# Design review: a nanobody against a protein tyrosine phosphatase

The starting design is a 122-residue nanobody that meets its target, a protein tyrosine phosphatase, with all three CDR loops and part of its framework. Every structure and outcome here is predicted, and none rests on measurement.

Target sequence: MMTKVLFVCMGNICRSPSAEGVFRHLVNDAGLGDVVRIDSAGTHAYHIGEAPDARALAAARKRGYDITHCEARQVTAEDFRDFDLILAMDWDNLSAMQQQCPKAYQHKLMLLMRFANEFEEATVPDPYYGGPEGFGKVLDYIEDACQGVLELVRKRATQYQAA

Starting design: EVQLVESGGGLVQPGGSLTLSCAASGSISSINAMAWYRQAPGKKRELVAGILSNGYADYMDSVKGRFTISRDNAKNSVYLQMNSLRAEDTAVYYCAAYKRPSSLYGESRAYWGQGTLVTVSS

In silico complex, binder last:
């Protein structure tokens, strides 16, 4: 059984490709690569076709995450149908998706930081106008939350074995 | 600047109910979400429920079916109706408001109330 996870921020060049890279690393490390599909997207079209922000690339590479092949795209109507879990970085991302998302699929939308264990914040800060430390802080939040998402996916895999 | 004033906390028996209220004032036109958090002694603050300006609401799993968040845009107020209260719900409850950033990019600024204590005890 395939679990499909979509990470969403505004432009799909900073936070959401970083989350995709972190989560892909965790999923592969856990041996779950064959049962989890991962992607990222943006709520806006400004950066469609662009690679991740160079600062996001540098911060991810420093921690061993590969996001070099991510290409920005906008969330589509099919994403709400096709993904099982759609994780917003902040309230603005959540609001933009909720406005487009058919009622039948709105239960899939939630804040990524709901899955965090260390950080109390409900949202991942947008590092775009910040200094270099902002991109490291973003990864700290994302790593914490993605561990919680990994736990959810692992439990689903275990439940199928036990059933 | 956003000011948040909470009320409605108190002592209640298990199984009882309380309604928390939070009134927002000041520069409120760009608030896109309001939320209730709680913090029990020795524990991290956790997001209990959040509500968007259009009424879409989200809840932590342990309170679904027992708590209802609602919003009165005319009064710039958010409410948390808490039913079937349990000892584990004992905490200081904080109101939060999230202001949309002034530019296309940027972090929503969070504003916090001072908190109101809810104690669930027999």
């Amino acid at each position: 059984m395939m679990t499909k996870v979509l990470f969403v921020c505004m432009g799909n060049i900073c936070r959401s490709p970083s989350a995709e890279g972190v989560f892909r690393h965790l999923v592969n490390d856990a041996g779950l690569g064959d049962v989890v599909r991962i992607d990222s997207a943006g709520t806006h079209a400004y950066h469609i076709g662009e690679a991740p922000d160079a600062r996001a690339l540098a911060a991810a590479r420093k921690r061993g995450y590969d996001i070099t092949h991510c290409e920005a795209r906008q969330v589509t109507a099919e994403d709400f149908r096709d993904f099982d879990l759609i994780l917003a970085m902040d309230w603005d991302n959540l609001s933009a998706m909720q406005q487009q998302c058919p009622k039948a699929y709105q239960h899939k939308l939630m804040l990524l930081m709901r899955f965090a264990n260390e950080f109390e914040e409900a949202t991942v800060p947008d590092p775009y106008y910040g200094g270099p430390e902002g991109f490291g802080k973003v990864l700290d939040y994302i790593e914490d939350a993605c561990q919680g998402v990994l736990e959810l996916v692992r439990k689903r895999a275990t439940q199928y074995q036990a059933a | 600047e956003v000011q948040l004033v909470e009320s409605g906390g108190g002592l209640v028996q298990p199984g009882g109910s309380l309604t928390l209220s939070c009134a927002a004032s000041g520069s409120i036109s760009s608030i896109n979400a309001m939320a209730w958090y709680r913090q029990a002694p020795g524990k991290k603050r956790e997001l209990v429920a959040g509500i968007l300006s259009n009424g879409y609401a989200d809840y932590m799993d342990s309170v679904k079916g027992r708590f209802t968040i609602s919003r009165d845009n005319a009064k710039n107020s958010v409410y948390l109706q808490m039913n079937s209260l349990r000892a584990e719900d004992t905490a200081v409850y904080y109101c939060a408001a999230y202001k949309r950033p002034s530019s296309l990019y940027g972090e929503s600024r969070a504003y916090w109330g001072q908190g109101t204590l809810v104690t669930v005890s027999s």

Numbering runs sequentially along each chain, without an antibody scheme. CDR1 and CDR2 sit against the target helix carrying W91, D92, L94, S95 and Q98. CDR3 reaches from that helix to the target loops around M10, Y46 and Y129, while the framework lies along target R114 to E120. Each candidate mutates the incumbent, the best nanobody so far.

## 1. Y56->F and D58->L

In CDR2, Y56 rests on target L94 and Q98 and hydrogen-bonds to the target's Q106 backbone, while D58 forms a salt bridge with target R114. Relative to the starting design, the pair is predicted to strongly favor complex formation, and this candidate becomes the incumbent.

F56 keeps the same neighbors without the hydrogen bond, and L58 lies against target W91, L94 and L111. Target R114 leaves binder L47 and pairs with binder D61. The gain plausibly comes from covering a hydrophobic patch while the arginine still finds a partner.

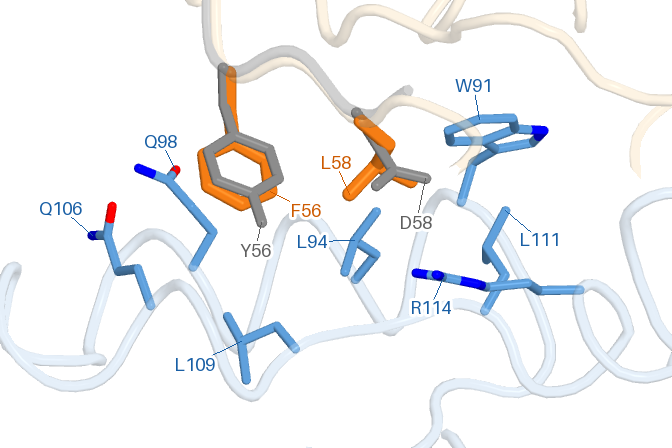
Y56->F and D58->L near target W91, L94, L111 and R114, with old side chains gray, new ones orange and target residues blue. In every panel, a dashed line is a polar contact in that particular model; the text goes by what most predictions agree on, which may be fewer bonds.

## 2. G50->L, L52->R and L58->F

In CDR2, G50 grazes target W91, L52 contacts target W91, L94 and S95, and L58 covers the hydrophobic patch. Predicted binding strength is far lower than for the incumbent.

No reliable pose emerges. Three larger side chains, one charged, may overcrowd the area around target W91.

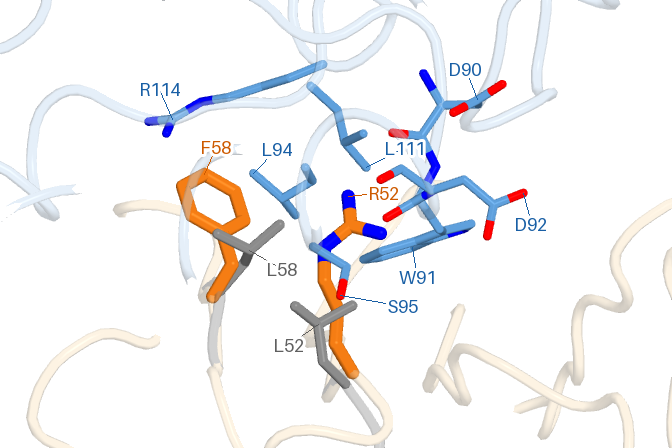
L52->R and L58->F, overlaid on the earlier pose near target W91, L94 and L111.

## 3. R100->W and E107->R

In CDR3, R100 forms a salt bridge with target D92, and E107 rests on target P125. The predicted effect is strongly affinity-reducing.

W100 touches target S95 and hydrogen-bonds to target D92, while R107 bonds to the target's D126 backbone. Target D92 gains a bond from binder S108 but loses both its salt bridge and its bond from binder N32, probably a poor trade.

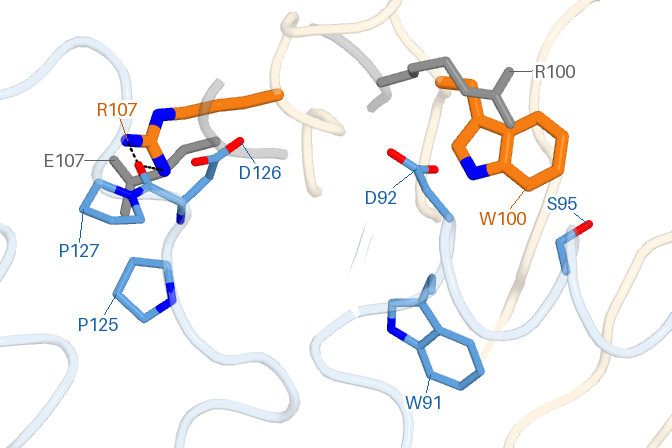
R100->W and E107->R near target D92, S95, P125 and D126.

## 4. F56->K and Y98->M

F56 lies against target L94, Q98 and Q106, and CDR3's Y98 against target W91. In the prediction, this looks like a large downgrade.

The binder's placement is uncertain. Swapping two rings for flexible chains may remove packing along the helix.

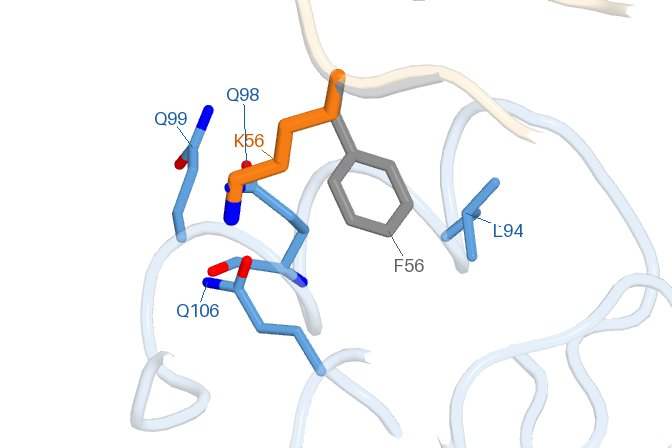
F56->K, overlaid on the earlier pose near target L94, Q98 and Q106.

## 5. Y59->F and L104->M

CDR2's Y59 only brushes target R114, while CDR3's L104 contacts target M10 and Y46. The variant is expected to bind about as strongly as the incumbent, which stays.

Both replacements keep those contacts, as suits conservative changes. Binder K64 comes near the like-charged target R114, with no evident net cost.

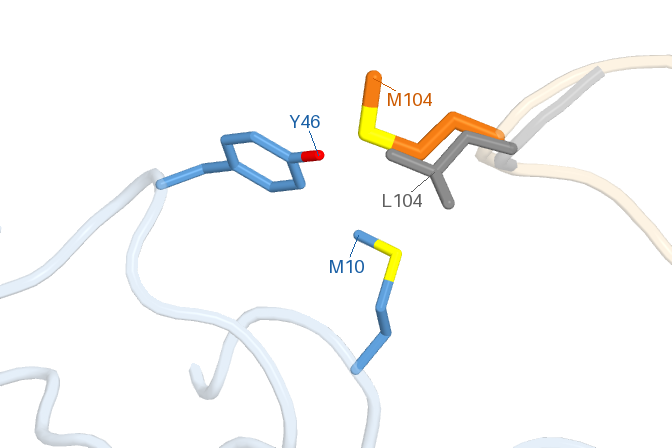
L104->M beside target M10 and Y46.

## 6. Y105->F and G106->R

In CDR3, Y105 nestles among target M10, D126, Y128 and Y129 and hydrogen-bonds to target H47. The G106 backbone bonds to target D126. Relative to the incumbent, the mutations are predicted to strongly disfavor complex formation.

There is no dependable pose. Phenylalanine lacks the hydrogen-bonding hydroxyl, and arginine may not fit where glycine sits; either could be responsible.

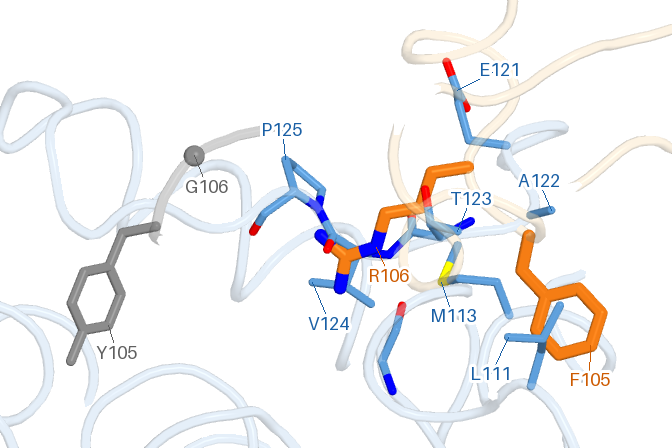
Y105->F and G106->R, overlaid on the earlier pose, with target A122, V124 and P125.

## 7. L52->F and G106->I

L52 sits on target W91, L94 and S95, and G106 bonds through its backbone to target D126. The pair is computed to be sharply affinity-reducing.

The new contacts cannot be established. A ring may crowd the helix, or branched isoleucine may strain CDR3.

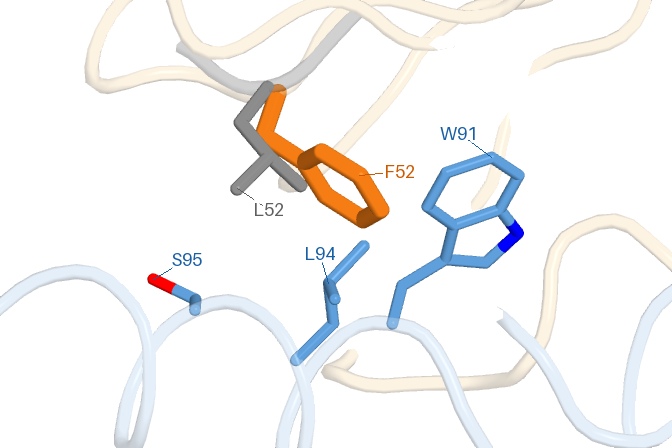
L52->F, overlaid on the earlier pose near target W91, L94 and S95.

## 8. Y98->L and Y105->R

Y98 leans on target W91, and Y105 occupies the site between target M10, H47 and Y128. Modelling points to a major downgrade.

The complex has no clear arrangement, possibly because CDR3 gives up aromatic packing at two separate places.

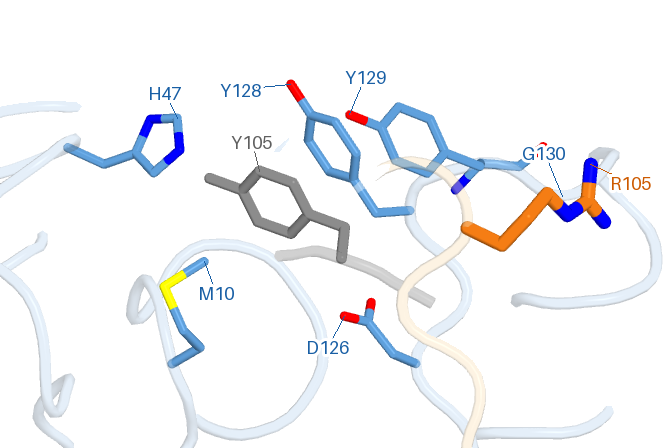
Y105->R, overlaid on the earlier pose near target M10, H47, Y128 and Y129.

## 9. A33->F and Y105->W

CDR1's A33 touches target W91, while Y105 bonds to target H47 from among the loops. The variant is predicted to bind far less strongly than the incumbent.

No trustworthy pose results. Both mutations add bulk where space may be limited, and tryptophan also lacks tyrosine's hydroxyl.

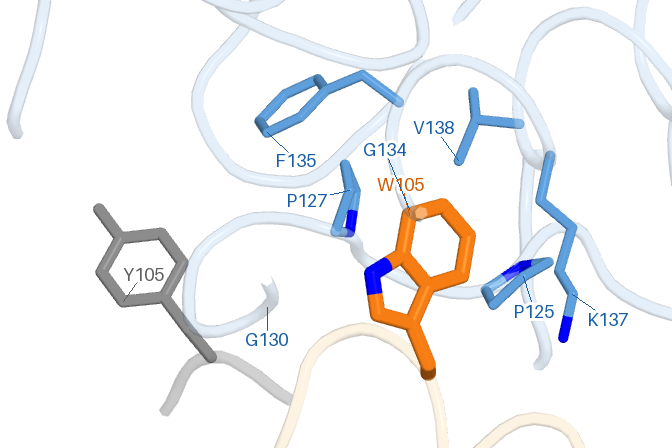
Y105->W, overlaid on the earlier pose, with target P125, P127 and F135.

## 10. L52->Y and S108->N

L52 contacts target W91, L94 and S95, whereas CDR3's S108 just reaches target D92. Relative to the incumbent, the changes are expected to heavily disfavor complex formation.

The geometry is unresolved. Poor tolerance of large side chains at 52 would fit earlier candidates, though N108 may contribute.

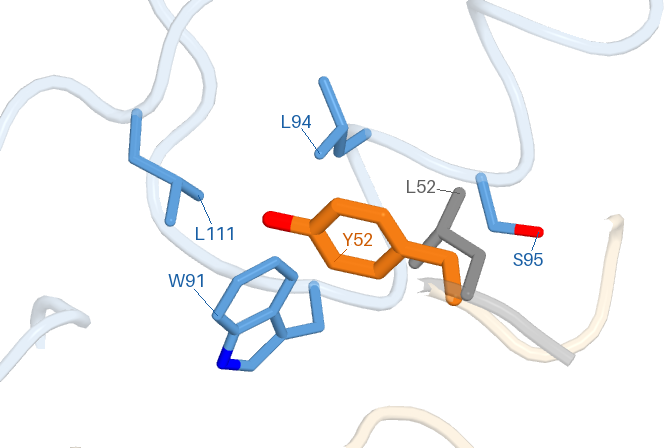
L52->Y, overlaid on the earlier pose near target W91, L94 and S95.

## 11. G50->R and Y105->F

G50 lies at the edge of target W91, and Y105 hydrogen-bonds to target H47. Computed binding strength falls far below the incumbent's.

The binder finds no convincing position. Crowding at 50, loss of the hydroxyl at 105, or both could explain this.

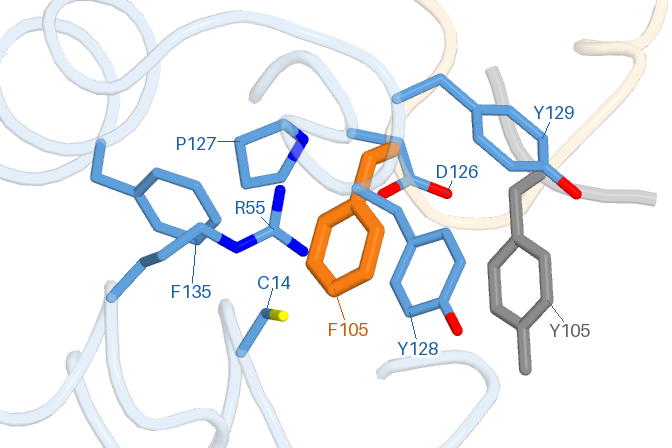
Y105->F, overlaid on the earlier pose near target D126, Y128 and Y129.

## 12. L52->F, F56->Y and R100->Y

L52 and F56 share target L94, and R100 pairs with target D92. The set is predicted to be strongly affinity-reducing.

No pose is firm enough to interpret. Since the starting design accommodates Y56, bulk at 52 or the missing charge at 100 seems the likelier cause.

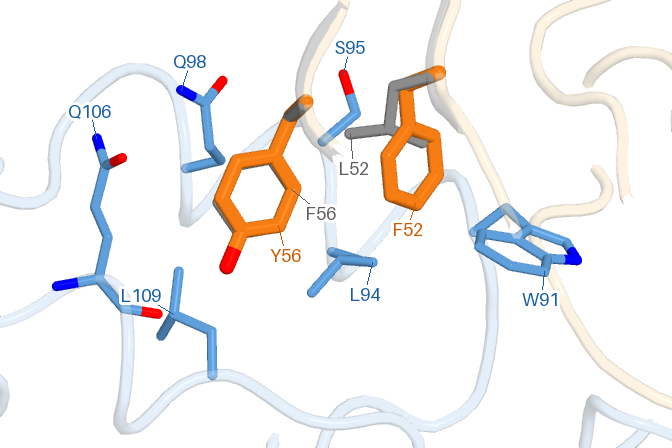
F56->Y and L52->F, overlaid on the earlier pose near target W91, L94 and Q98.

## 13. Y59->E, G106->R and E107->V

Y59 skims target R114, G106 bonds to target D126, and E107 touches target P125. By computation, this looks like a large downgrade.

E59 has no stable contact, R106 hardly reaches target Y129, and V107 rests on target D126. The backbone bond from 106 disappears, and binder L58 loses target L94 and L111, suggesting a disturbance that spreads across the interface.

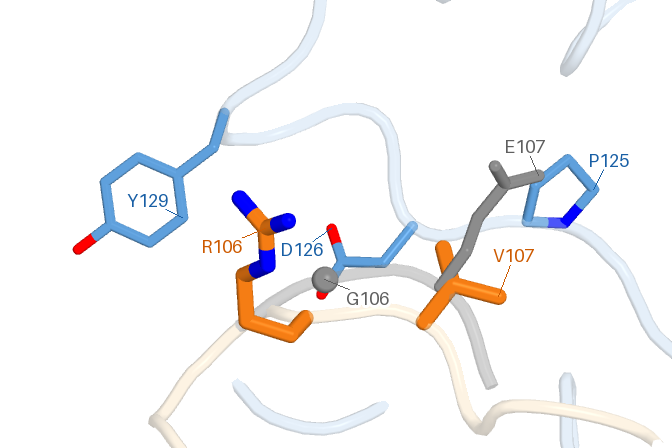
E107->V and G106->R near target P125, D126 and Y129.

## 14. L58->I and S103->L

L58 covers target W91, L94 and L111, while CDR3's S103 grazes target Y129. The variant is expected to bind much less strongly than the incumbent.

Its pose is uncertain. Isoleucine's branching may fit the patch poorly, or leucine at 103 may disturb CDR3.

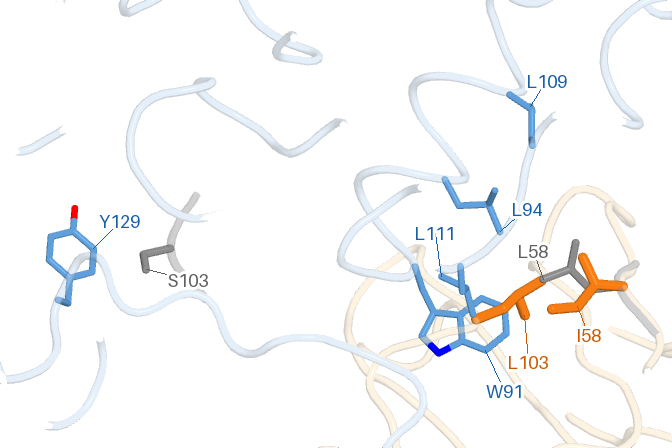
L58->I and S103->L, overlaid on the earlier pose near target W91, L111 and Y129.

## 15. N32->L, S53->P and E107->Q

CDR1's N32 hydrogen-bonds to target D92, CDR2's S53 has no lasting contact, and E107 rests on target P125. The variant is predicted to bind more strongly than the incumbent and replaces it.

L32 lies against target W91 and D92. Q107 keeps target P125 and adds packing and a hydrogen bond to the backbone of target D126. Binder L47 takes over from L52 in touching target W91. Removing a negative charge beside an aspartate may help, as may the added packing. P53 stays off the target but could stiffen CDR2.

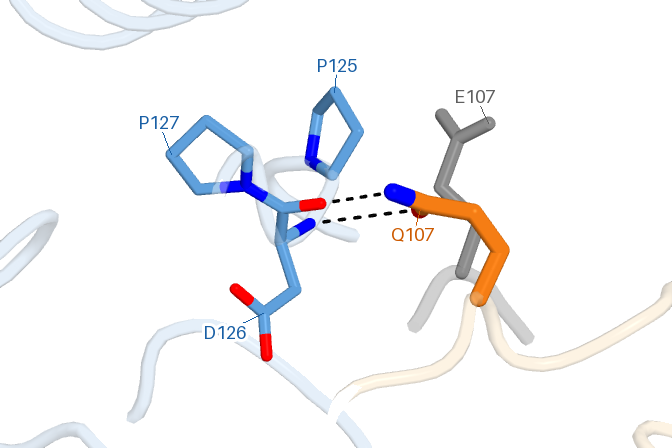
E107->Q beside target P125, D126 and P127.

## 16. L58->M and P101->R

L58 sits on target W91, L94 and L111, and CDR3's P101 brushes target D92. The pair is predicted to leave complex formation essentially unaffected, so the incumbent stays.

M58 trades target L94 for target R114. R101 forms salt bridges with target D90 and D92 but approaches target R15. Repulsion or altered packing may cancel the benefit of the new bridges.

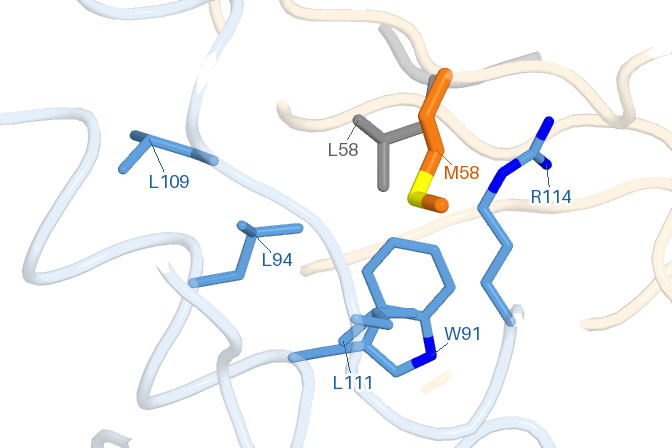
L58->M among target W91, L94, L111 and R114.

## 17. S108->G and A110->E

In CDR3, S108 lightly touches target D92, and A110 has no consistent partner. Predicted binding strength is higher than for the incumbent, and both mutations are kept.

G108 makes no stable contact and E110 only grazes target W91, so direct contacts explain little. The loop may settle differently: binder Y98 gains a hydrogen bond to target D92, and binder Y37 and L52 reach target A122 and Q98, respectively.

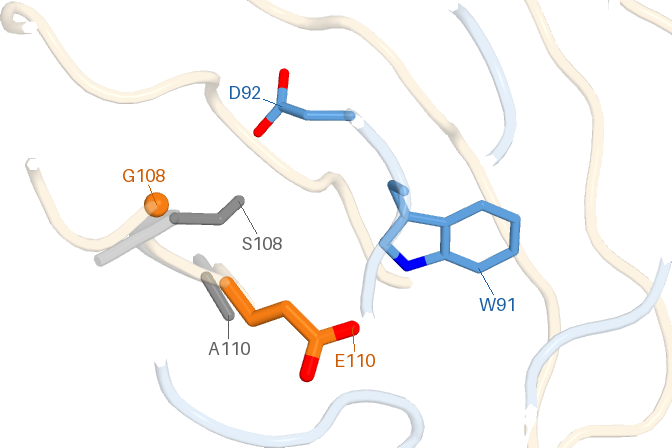
A110->E and S108->G near target W91 and D92.

## 18. L58->D and Y59->R

L58 contacts target L94 and L111, while Y59 skirts target R114. The modelled effect is strongly affinity-reducing.

D58 restores the original salt bridge to target R114, and the R59 backbone bonds to the same residue. Hydrophobic packing at 58 is lost, as is binder L47's contact with target W91. As in candidate 1, covering the patch appears worth more than this bridge, although neither comparison isolates position 58.

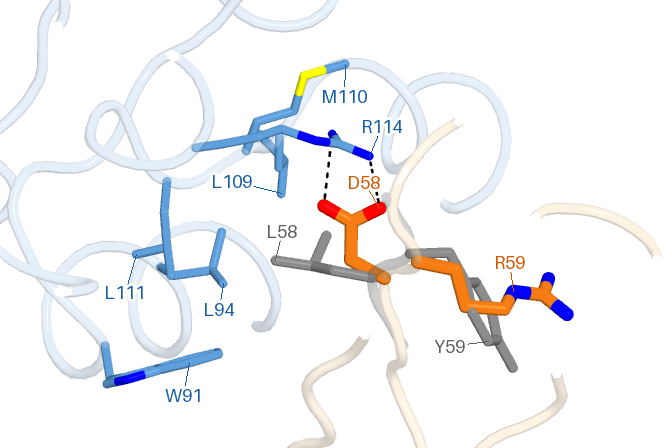
L58->D and Y59->R near target L94, L111 and R114.

## The resulting design and what the target wants

Candidate 17 is the best overall and is predicted to bind far better than the start. It carries N32->L, S53->P, Y56->F, D58->L, E107->Q, S108->G and A110->E.

Final design: EVQLVESGGGLVQPGGSLTLSCAASGSISSILAMAWYRQAPGKKRELVAGILPNGFALYMDSVKGRFTISRDNAKNSVYLQMNSLRAEDTAVYYCAAYKRPSSLYGQGREYWGQGTLVTVSS

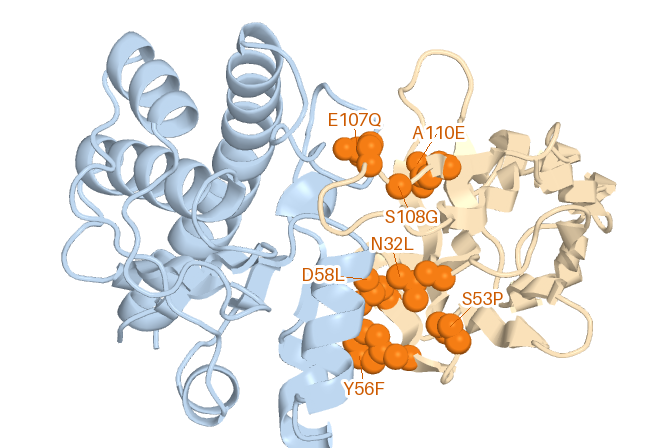
The final complex, with the target pale blue, the binder pale orange and side chains that differ from the start as orange spheres.

Every candidate combines mutations, so preferences at single positions are inferences. The predictions favor hydrophobic cover over target W91, L94 and L111, supplied by binder L32, A33, L47, F56, L58 and Y98. They favor polar partners around it: binder R100 and Y98 for target D92, binder N54 for target Q98, and binder D61 for target R114. Framework K44 and R45 hold the target loop from A116 to E120.

Further along CDR3, the predictions favor leucine or methionine at 104, tyrosine at 105, glycine at 106 and neutral glutamine at 107 beside target D126. They disfavor combinations that add bulk at binder positions 33, 50, 52 or 106, replace binder Y98, R100 or Y105, or put a charge at 56 or 58, where the binder covers the hydrophobic patch.